# Shaping a minibinder against an IrrE N-terminal-like domain

The binder covers a largely helical surface of an IrrE N-terminal-like domain-containing protein from Chloroflexota. Aromatic and aliphatic side chains fill much of this surface, with charged residues around its edges.

Target sequence: MTREQFIQRKIKTWQKILQLNDWTITFELQDLDEMEQGITWRFTERTAHIAFSNHTTRDRLEKDIAHELSHLILAKFDRYVEDWVWPRLTKKEKQTYGETHNKLLNEVIDHYLNVVRAMES

Starting binder, 69 residues: MKKDIKEIVFKNIKGYNPEAAKVMLKVYKFFDDNPEKAPDDDEDREQLRKFIKILIKILEFIIEYLEKQ

Computed backbone of the complex, before any changes:
């Protein structure tokens, strides 16, 4: 099984587990460090694109796939935050959220996925 | 078999200000308290509610951890 075939299979698996079957997900392999991997998306079209590293183990790669896909669950929440929550935050709270949210979210996603994996075993 | 998430230690968040995590918690709790203000796709809303409830619990554990540093 090629690295690309592995990624495609695991994307389909995790799309089902995370209930993202209405998303169209593409990917590319690049000469990246693991920290440089990322996902971009267009919520209205339900399309997403992921850049994956050539250099991680397959076990690590599967964890990275699940991690990146979990951001799509929150894509609708990000719109909700902008429309309904953001106007209710103080200027200081907005600054704090903007500066820290991504790092905390990445840790929270990893712990969420640990729970999901335990349920799927 | 579920992991007990109450005992998870978040080493990569060591040194974070707990007030930052409390702002994030406020944002997620606003949704949990007011889910009807989300867009009207009922299936997506219910999926998001379940997910947000788990994130709230994780954030509460993060805040407890940060306050003990």
């Amino acid at each position: 099984m090629t690295r690309e075939q592995f990624i495609q299979r695991k994307i389909k698996t995790w799309q089902k587990i995370l209930q993202l079957n209405d998303w169209t997900i593409t990917f590319e392999l690049q000469d990246l460090d693991e920290m440089e991997q990322g996902i971009t998306w267009r919520f209205t079209e339900r399309t997403a694109h992921i850049a994956f590293s050539n250099h991680t183990t397959r076990d690590r790669l599967e964890k990275d796939i699940a991690h990146e896909l979990s951001h799509l669950i929150l894509a609708k929440f990000d719109r909700y935050v902008e429309d309904w929550v953001w106007p209710r935050l103080t200027k200081k709270e907005k600054q704090t959220y903007g500066e820290t949210h991504n790092k905390l979210l990445n840790e929270v996603i990893d712990h969420y996925l640990n729970v999901v994996r335990a349920m799927e075993s | 078999m579920k992991k007990d998430i109450k005992e998870i230690v978040f080493k990569n968040i060591k040194g974070y200000n707990p007030e930052a995590a409390k702002v994030m918690l406020k944002v997620y709790k606003f949704f949990d308290d007011n889910p009807e203000k989300a867009p009207d796709d009922d299936e997506d809303r219910e999926q998001l509610r379940k997910f947000i409830k788990i994130l709230i619990k994780i954030l509460e554990f993060i805040i407890e951890y940060l306050e003990k540093q």

Every structure and outcome here comes from a prediction model, and none is a laboratory measurement. Each step makes changes to the parent sequence, meaning the best binder so far, and is compared with it.

## Step 1: Asp40→Met

Binder loop residue Asp40 has no steady contact with the target. With methionine, the design comes out ahead in the prediction and becomes the parent sequence. Met40 rests against target Lys76, which binder Pro39 stops touching. Its longer, nonpolar side chain probably suits the lysine's hydrocarbon stem.

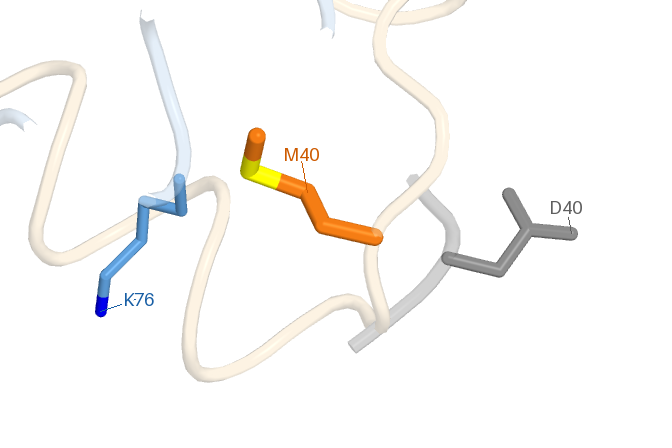
Asp40→Met beside target Lys76, with the old side chain gray, the new one orange and target residues blue. Only one of the repeated predictions is pictured each time, with dashes for its possible hydrogen bonds; only those that persist from model to model count as bonds in the text.

## Step 2: Tyr28→Gln

In the binder's second helix, Tyr28 lies against target Phe77 and hydrogen-bonds to target His101. The glutamine variant is far less likely to bind, by the model, and is dropped. No reliable pose emerges. Glutamine can form hydrogen bonds, but probably cannot replace an aromatic ring in this nonpolar setting.

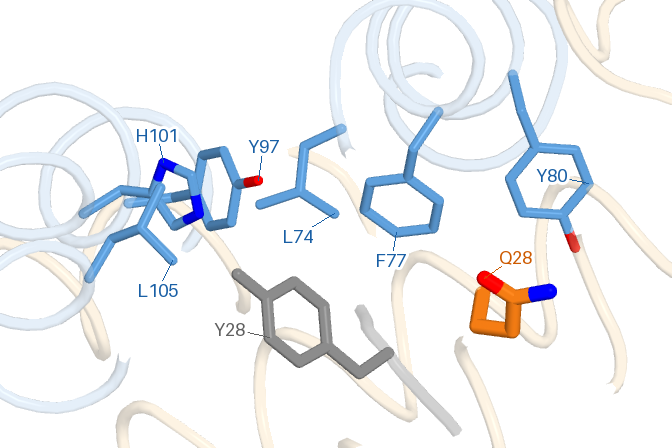
Tyr28→Gln, overlaid on the parent's pose, near target Phe77, Tyr97 and His101.

## Step 3: Phe51→Met

Phe51, in the binder's third helix, touches target Ile73, Leu74 and Tyr112. Methionine is superior by the score and is kept. It retains all three partners, while binder Ile54 gains target Val115 and binder Leu55 shifts from target Val108 to Tyr112. A flexible side chain may let the helix settle more comfortably.

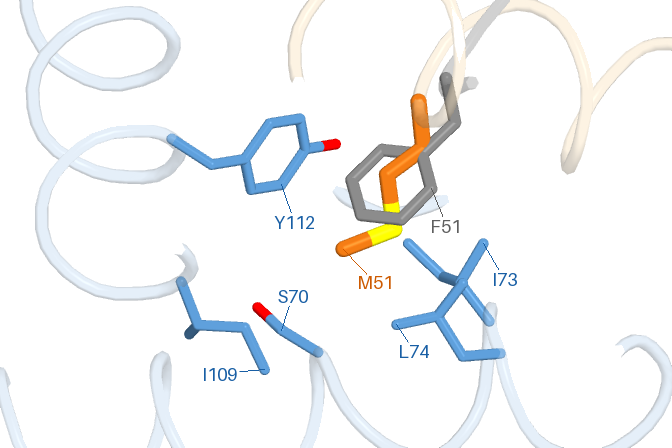
Phe51→Met among target Ile73, Leu74 and Tyr112.

## Step 4: Leu48→Phe

Binder Leu48, on the same helix, sits against target Leu74 and Phe77. The variant is predicted to bind much more weakly, so leucine stays. The model cannot place this binder with confidence. Both side chains are hydrophobic, which suggests that the rigid ring is too bulky here.

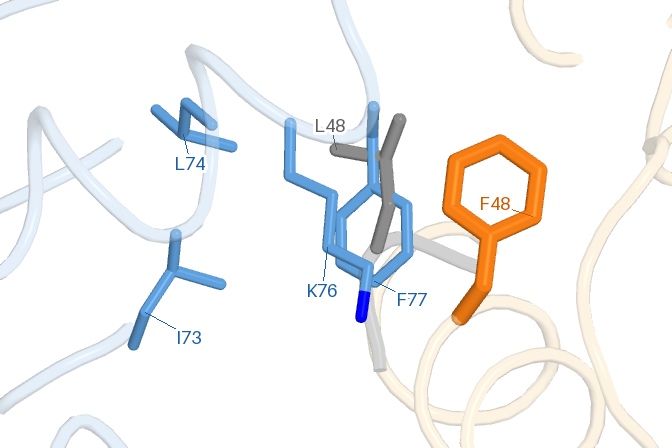
Leu48→Phe near target Ile73, Leu74 and Phe77.

## Step 5: Gln47→Arg

Binder Gln47 hydrogen-bonds to the backbone of target Leu18 and Gln19 and touches target Ile73. Arginine is predicted to bind more tightly and joins the parent sequence. It keeps the Gln19 bond and Ile73 contact, reaches target Leu20 and forms a salt bridge with target Asp22. That pairing probably outweighs repulsion from nearby target Arg46, which gains its own salt bridge to binder Asp41.

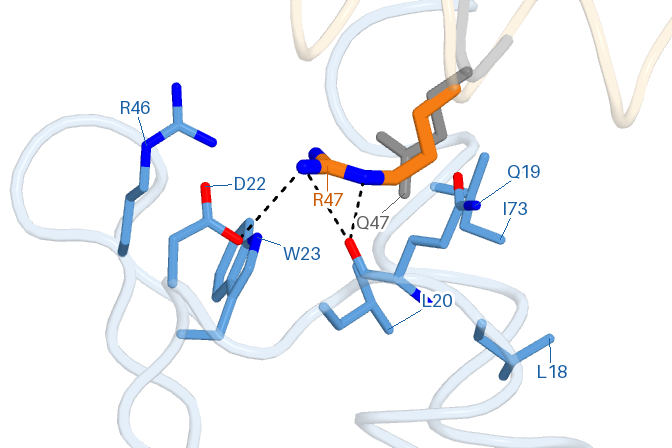
Gln47→Arg beside target Gln19, Leu20, Asp22 and Arg46.

## Step 6: Val27→His

In the second helix, binder Val27 nestles among target Phe77, Val81, Val85, Leu89 and Tyr97. Histidine falls far behind in the prediction and is discarded. Only the Val85 and Leu89 contacts survive, and binder Ala20, Val23 and Met24 each lose a partner. A larger, polar ring likely fits this hydrophobic pocket poorly and displaces the helix.

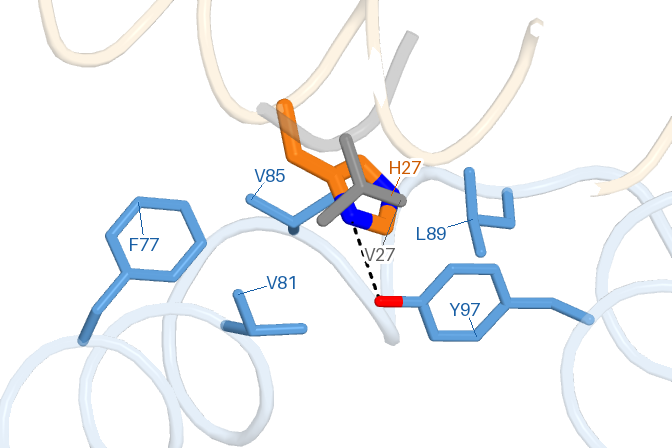
Val27→His among target Phe77, Val81, Val85, Leu89 and Tyr97.

## Step 7: Arg47→Ile

Binder Arg47 supplies the salt bridge to target Asp22 and the backbone bond to target Gln19. By the score, isoleucine is greatly inferior, and arginine remains. Ile47 still touches target Gln19 and Ile73 but makes neither polar bond. The site appears to need a long hydrogen-bond donor, which both glutamine and arginine provide.

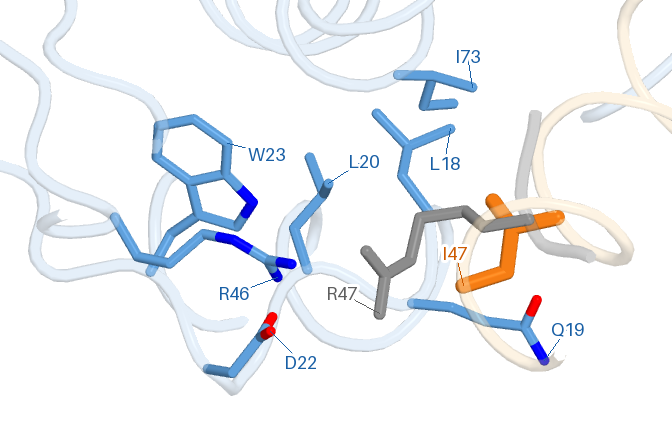
Arg47→Ile near target Gln19, Asp22 and Ile73.

## Step 8: Glu19→Thr

Binder Glu19, in the second helix, only grazes target Thr96. The two designs come out about level in the prediction, and the parent sequence stands. Threonine makes similarly faint contact, so this position probably contributes little.

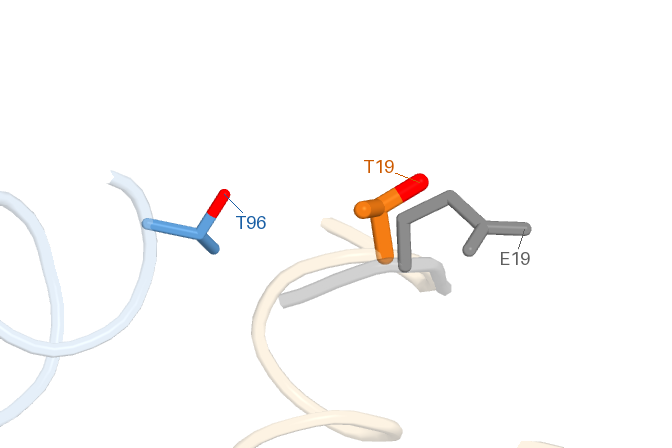
Glu19→Thr next to target Thr96.

## Step 9: Asp44→Lys

Early in the third helix, binder Asp44 touches target Phe43 and forms a salt bridge with target Arg46, despite lying near target Asp22. Lysine makes binding far less likely, by the model, and is rejected. There is no dependable pose to inspect, but reversing the charge presumably sets it against target Arg46 and Lys76.

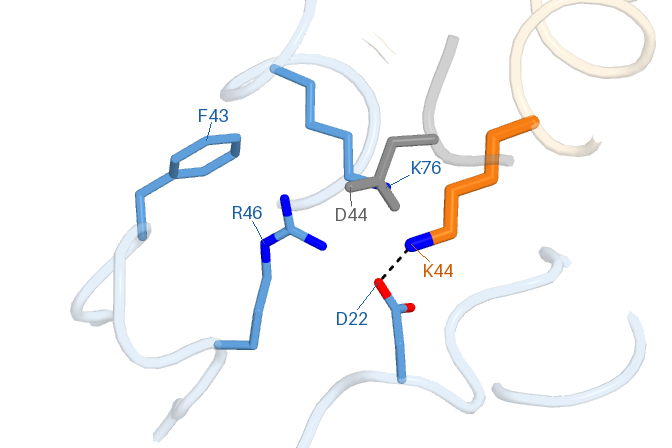
Asp44→Lys near target Asp22, Phe43, Arg46 and Lys76.

## Step 10: Met24→Gly

From the second helix, binder Met24 reaches target His101, Leu104 and Leu105. The glycine variant is predicted to bind more weakly and is set aside. Gly24 scarcely meets Leu104, and binder Val27 loses target Val81 and Leu89. Removing the side chain probably leaves a gap, and glycine may also loosen the helix.

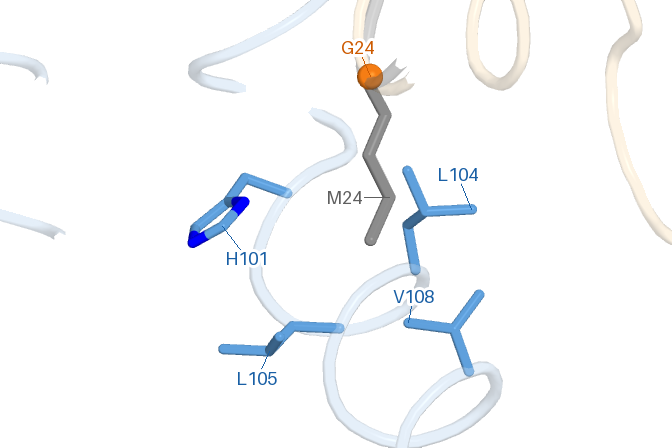
Met24→Gly facing target His101, Leu104 and Leu105.

## Step 11: Tyr16→Lys

Binder loop residue Tyr16 lies against target Leu104 and Glu107. Predicted binding is about the same with lysine, so tyrosine stays. Lys16 finds no lasting partner, even with Glu107 nearby, suggesting that these peripheral contacts are dispensable.

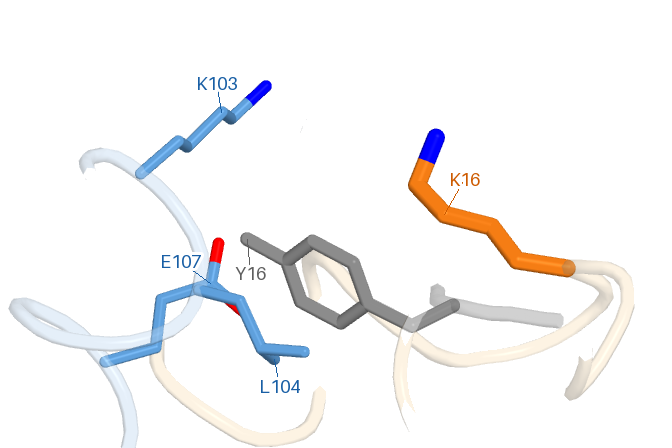
Tyr16→Lys near target Lys103, Leu104 and Glu107.

## Step 12: Asp44→Glu

Binder Asp44 still touches target Phe43 and pairs with target Arg46. Glutamate is roughly equal by the score and is not adopted. It forms salt bridges with both target Arg46 and Lys76, while binder Asn34 and Pro39 lose backbone hydrogen bonds to the target. Taken with step 9, this suggests that negative charge matters more than length.

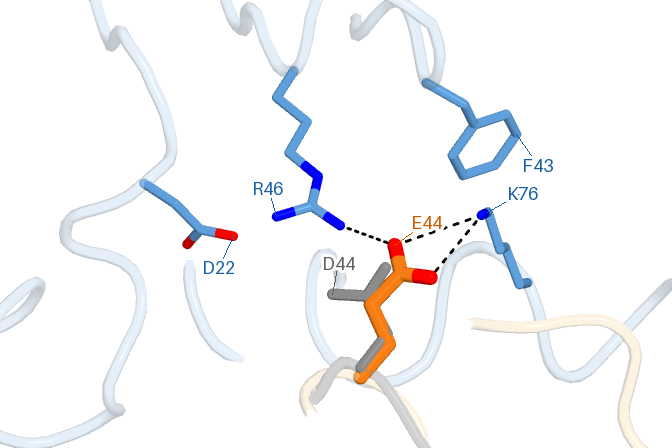
Asp44→Glu with target Asp22, Phe43, Arg46 and Lys76.

## Step 13: Ala21→Asn

Binder Ala21, in the second helix, just brushes target Leu104. Asparagine comes out behind in the prediction, leaving the parent sequence unchanged. It gets no better hold on Leu104, and binder Tyr28 loses its bond to target His101. The contacts give no clear cause, though asparagine is a poor helix former and a polar neighbor for leucine.

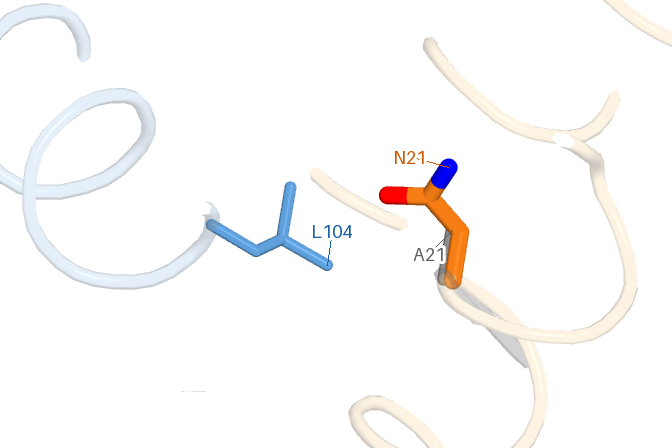
Ala21→Asn beside target Leu104.

## Step 14: Phe31→Trp/Asp41→Gly/Glu43→Arg/Ile54→Pro

Binder Phe31 touches target Phe77 and Tyr80, and binder Asp41 pairs with target Arg46. Binder Glu43 lies near the like-charged target Asp22, while binder Ile54 contacts target Tyr112 and Val115.

The combination is inferior by the score and is dropped. Trp31 keeps both partners, Gly41 and Arg43 have no steady ones, and Pro54 retains only Tyr112. Proline may disturb the third helix, but no single change can be blamed.

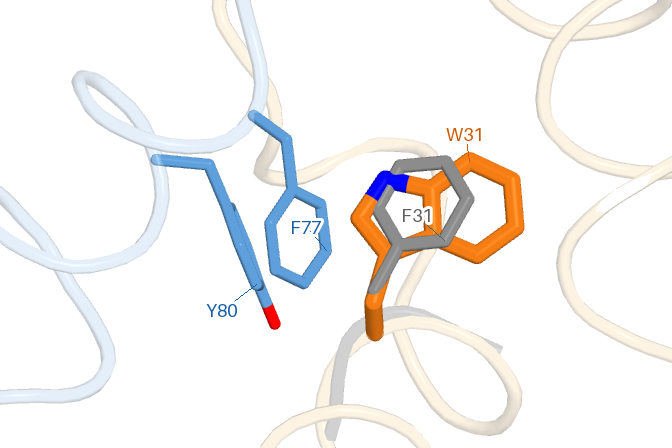
Phe31→Trp against target Phe77 and Tyr80.

## Step 15: Ala21→Val/Tyr28→Phe/Lys37→Ile/Glu43→Lys

Binder Ala21 skims target Leu104, and binder Tyr28 engages target Phe77 and His101. Binder loop residue Lys37 rests on target Tyr80 and Trp84, and binder Glu43 remains near target Asp22.

This variant is more likely to bind, by the model, and all four changes enter the parent sequence. Val21 now sits against Leu104, Ile37 keeps both aromatic partners, and Lys43 removes a like-charge pairing, though it hardly touches Asp22. Any of these could help. Phe28 holds Phe77 without the His101 bond, which suggests that the ring was the main loss in step 2.

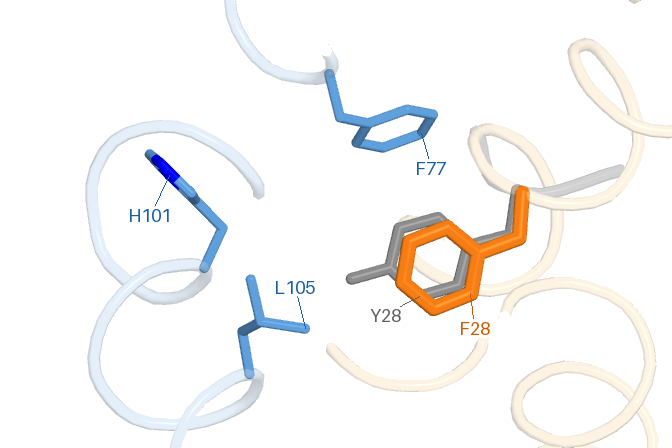
Tyr28→Phe near target Phe77, His101 and Leu105.

## Step 16: Ile5→Pro/Phe30→Tyr/Ile37→Met/Ile52→Leu

Binder Ile5, in the first helix, grazes target Val115, and binder Phe30 touches target Tyr80, Trp84, Val85 and Arg88. Binder Ile37 meets target Tyr80 and Trp84, while binder Ile52 meets target Phe77.

The prediction shows essentially a tie, and none of the changes is kept. Tyr30 and Met37 give up some packing but gain backbone hydrogen bonds to Tyr80 and Trp84, respectively. Leu52 keeps Phe77, and Pro5 makes no steady contact. Gains and losses may cancel.

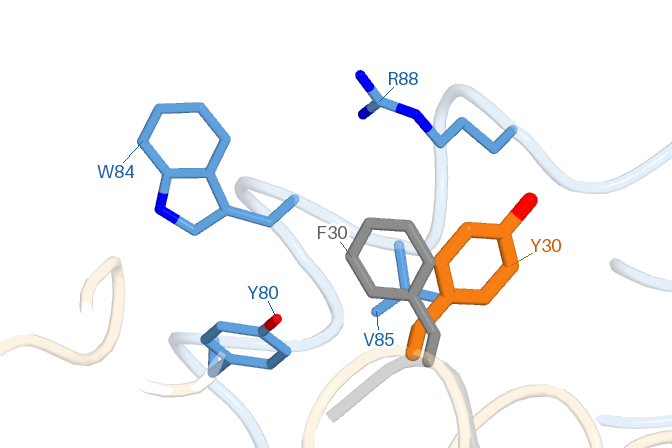
Phe30→Tyr beside target Tyr80, Trp84, Val85 and Arg88.

## Step 17: Ile13→Val/Phe30→Trp/Phe31→Tyr/Ile52→Phe

Binder Ile13 lightly brushes target His111, and binder Phe30 spans target Tyr80, Trp84, Val85 and Arg88. Binder Phe31 and Ile52 share target Phe77, with Phe31 also touching target Tyr80.

Weaker binding is predicted, so the parent sequence stands. Trp30 loses Tyr80 and Trp84, Phe52 adds target Leu74, and Val13 and Tyr31 make the same contacts as before. Enlarging three side chains together may crowd the interface, though their separate effects are unknown.

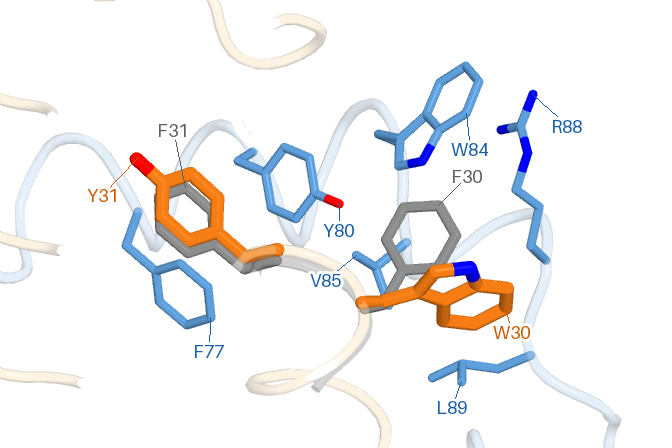
Phe30→Trp/Phe31→Tyr near target Phe77, Tyr80, Trp84, Val85 and Arg88.

## Step 18: Asp41→Trp

In the current parent sequence, binder loop residue Asp41 makes only glancing contact with target Arg46. Tryptophan is about as likely to bind, by the model, and is not carried forward. It also barely reaches Arg46, so the extra bulk seems to go unused.

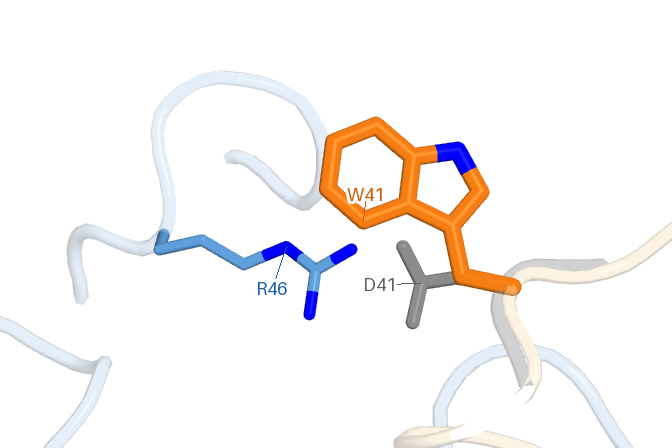
Asp41→Trp near target Arg46.

## What this target wants from a binder

The best design comes from step 15 and carries Ala21→Val/Tyr28→Phe/Lys37→Ile/Asp40→Met/Glu43→Lys/Gln47→Arg/Phe51→Met. It is far superior to the starting binder by the score, and its interface is predicted with confidence.

Final binder: MKKDIKEIVFKNIKGYNPEAVKVMLKVFKFFDDNPEIAPMDDKDRERLRKMIKILIKILEFIIEYLEKQ

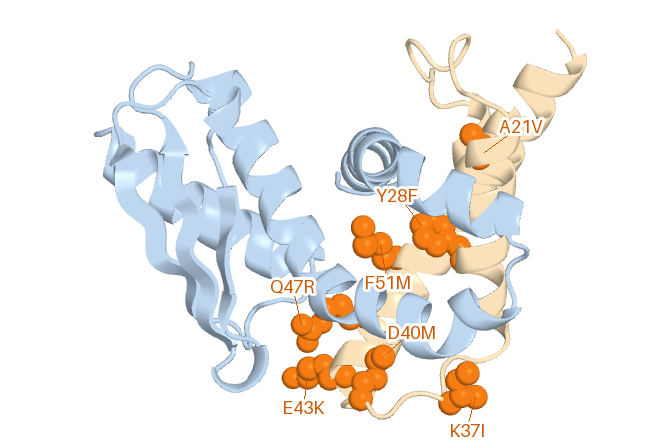
The final complex, with the target pale blue, the binder pale orange and side chains that differ from the start as orange spheres.

The predictions favor a closely fitted hydrophobic core. The binder's second helix does best with methionine at 24 against target Leu104 and Leu105, compact valine at 27 in the pocket by target Val81 and Tyr97, and an aromatic ring at 28 on target Phe77. On its third helix, leucine at 48 and flexible methionine at 51 cover target Ile73 and Leu74. Binder Phe30, Phe31 and Ile37 extend the packing over target Tyr80, though they were varied only in combinations.

At the charged edge, the model prefers arginine at binder position 47, facing target Asp22 and the Gln19 backbone, and an acidic residue at binder position 44, facing target Arg46. Binder positions 16, 19 and 41 tolerate the replacements tried.

In the binder, the predictions argue against polar replacements at 21, 27 and 28, glycine at 24, a bulky ring at 48, positive charge at 44 and a purely nonpolar side chain at 47.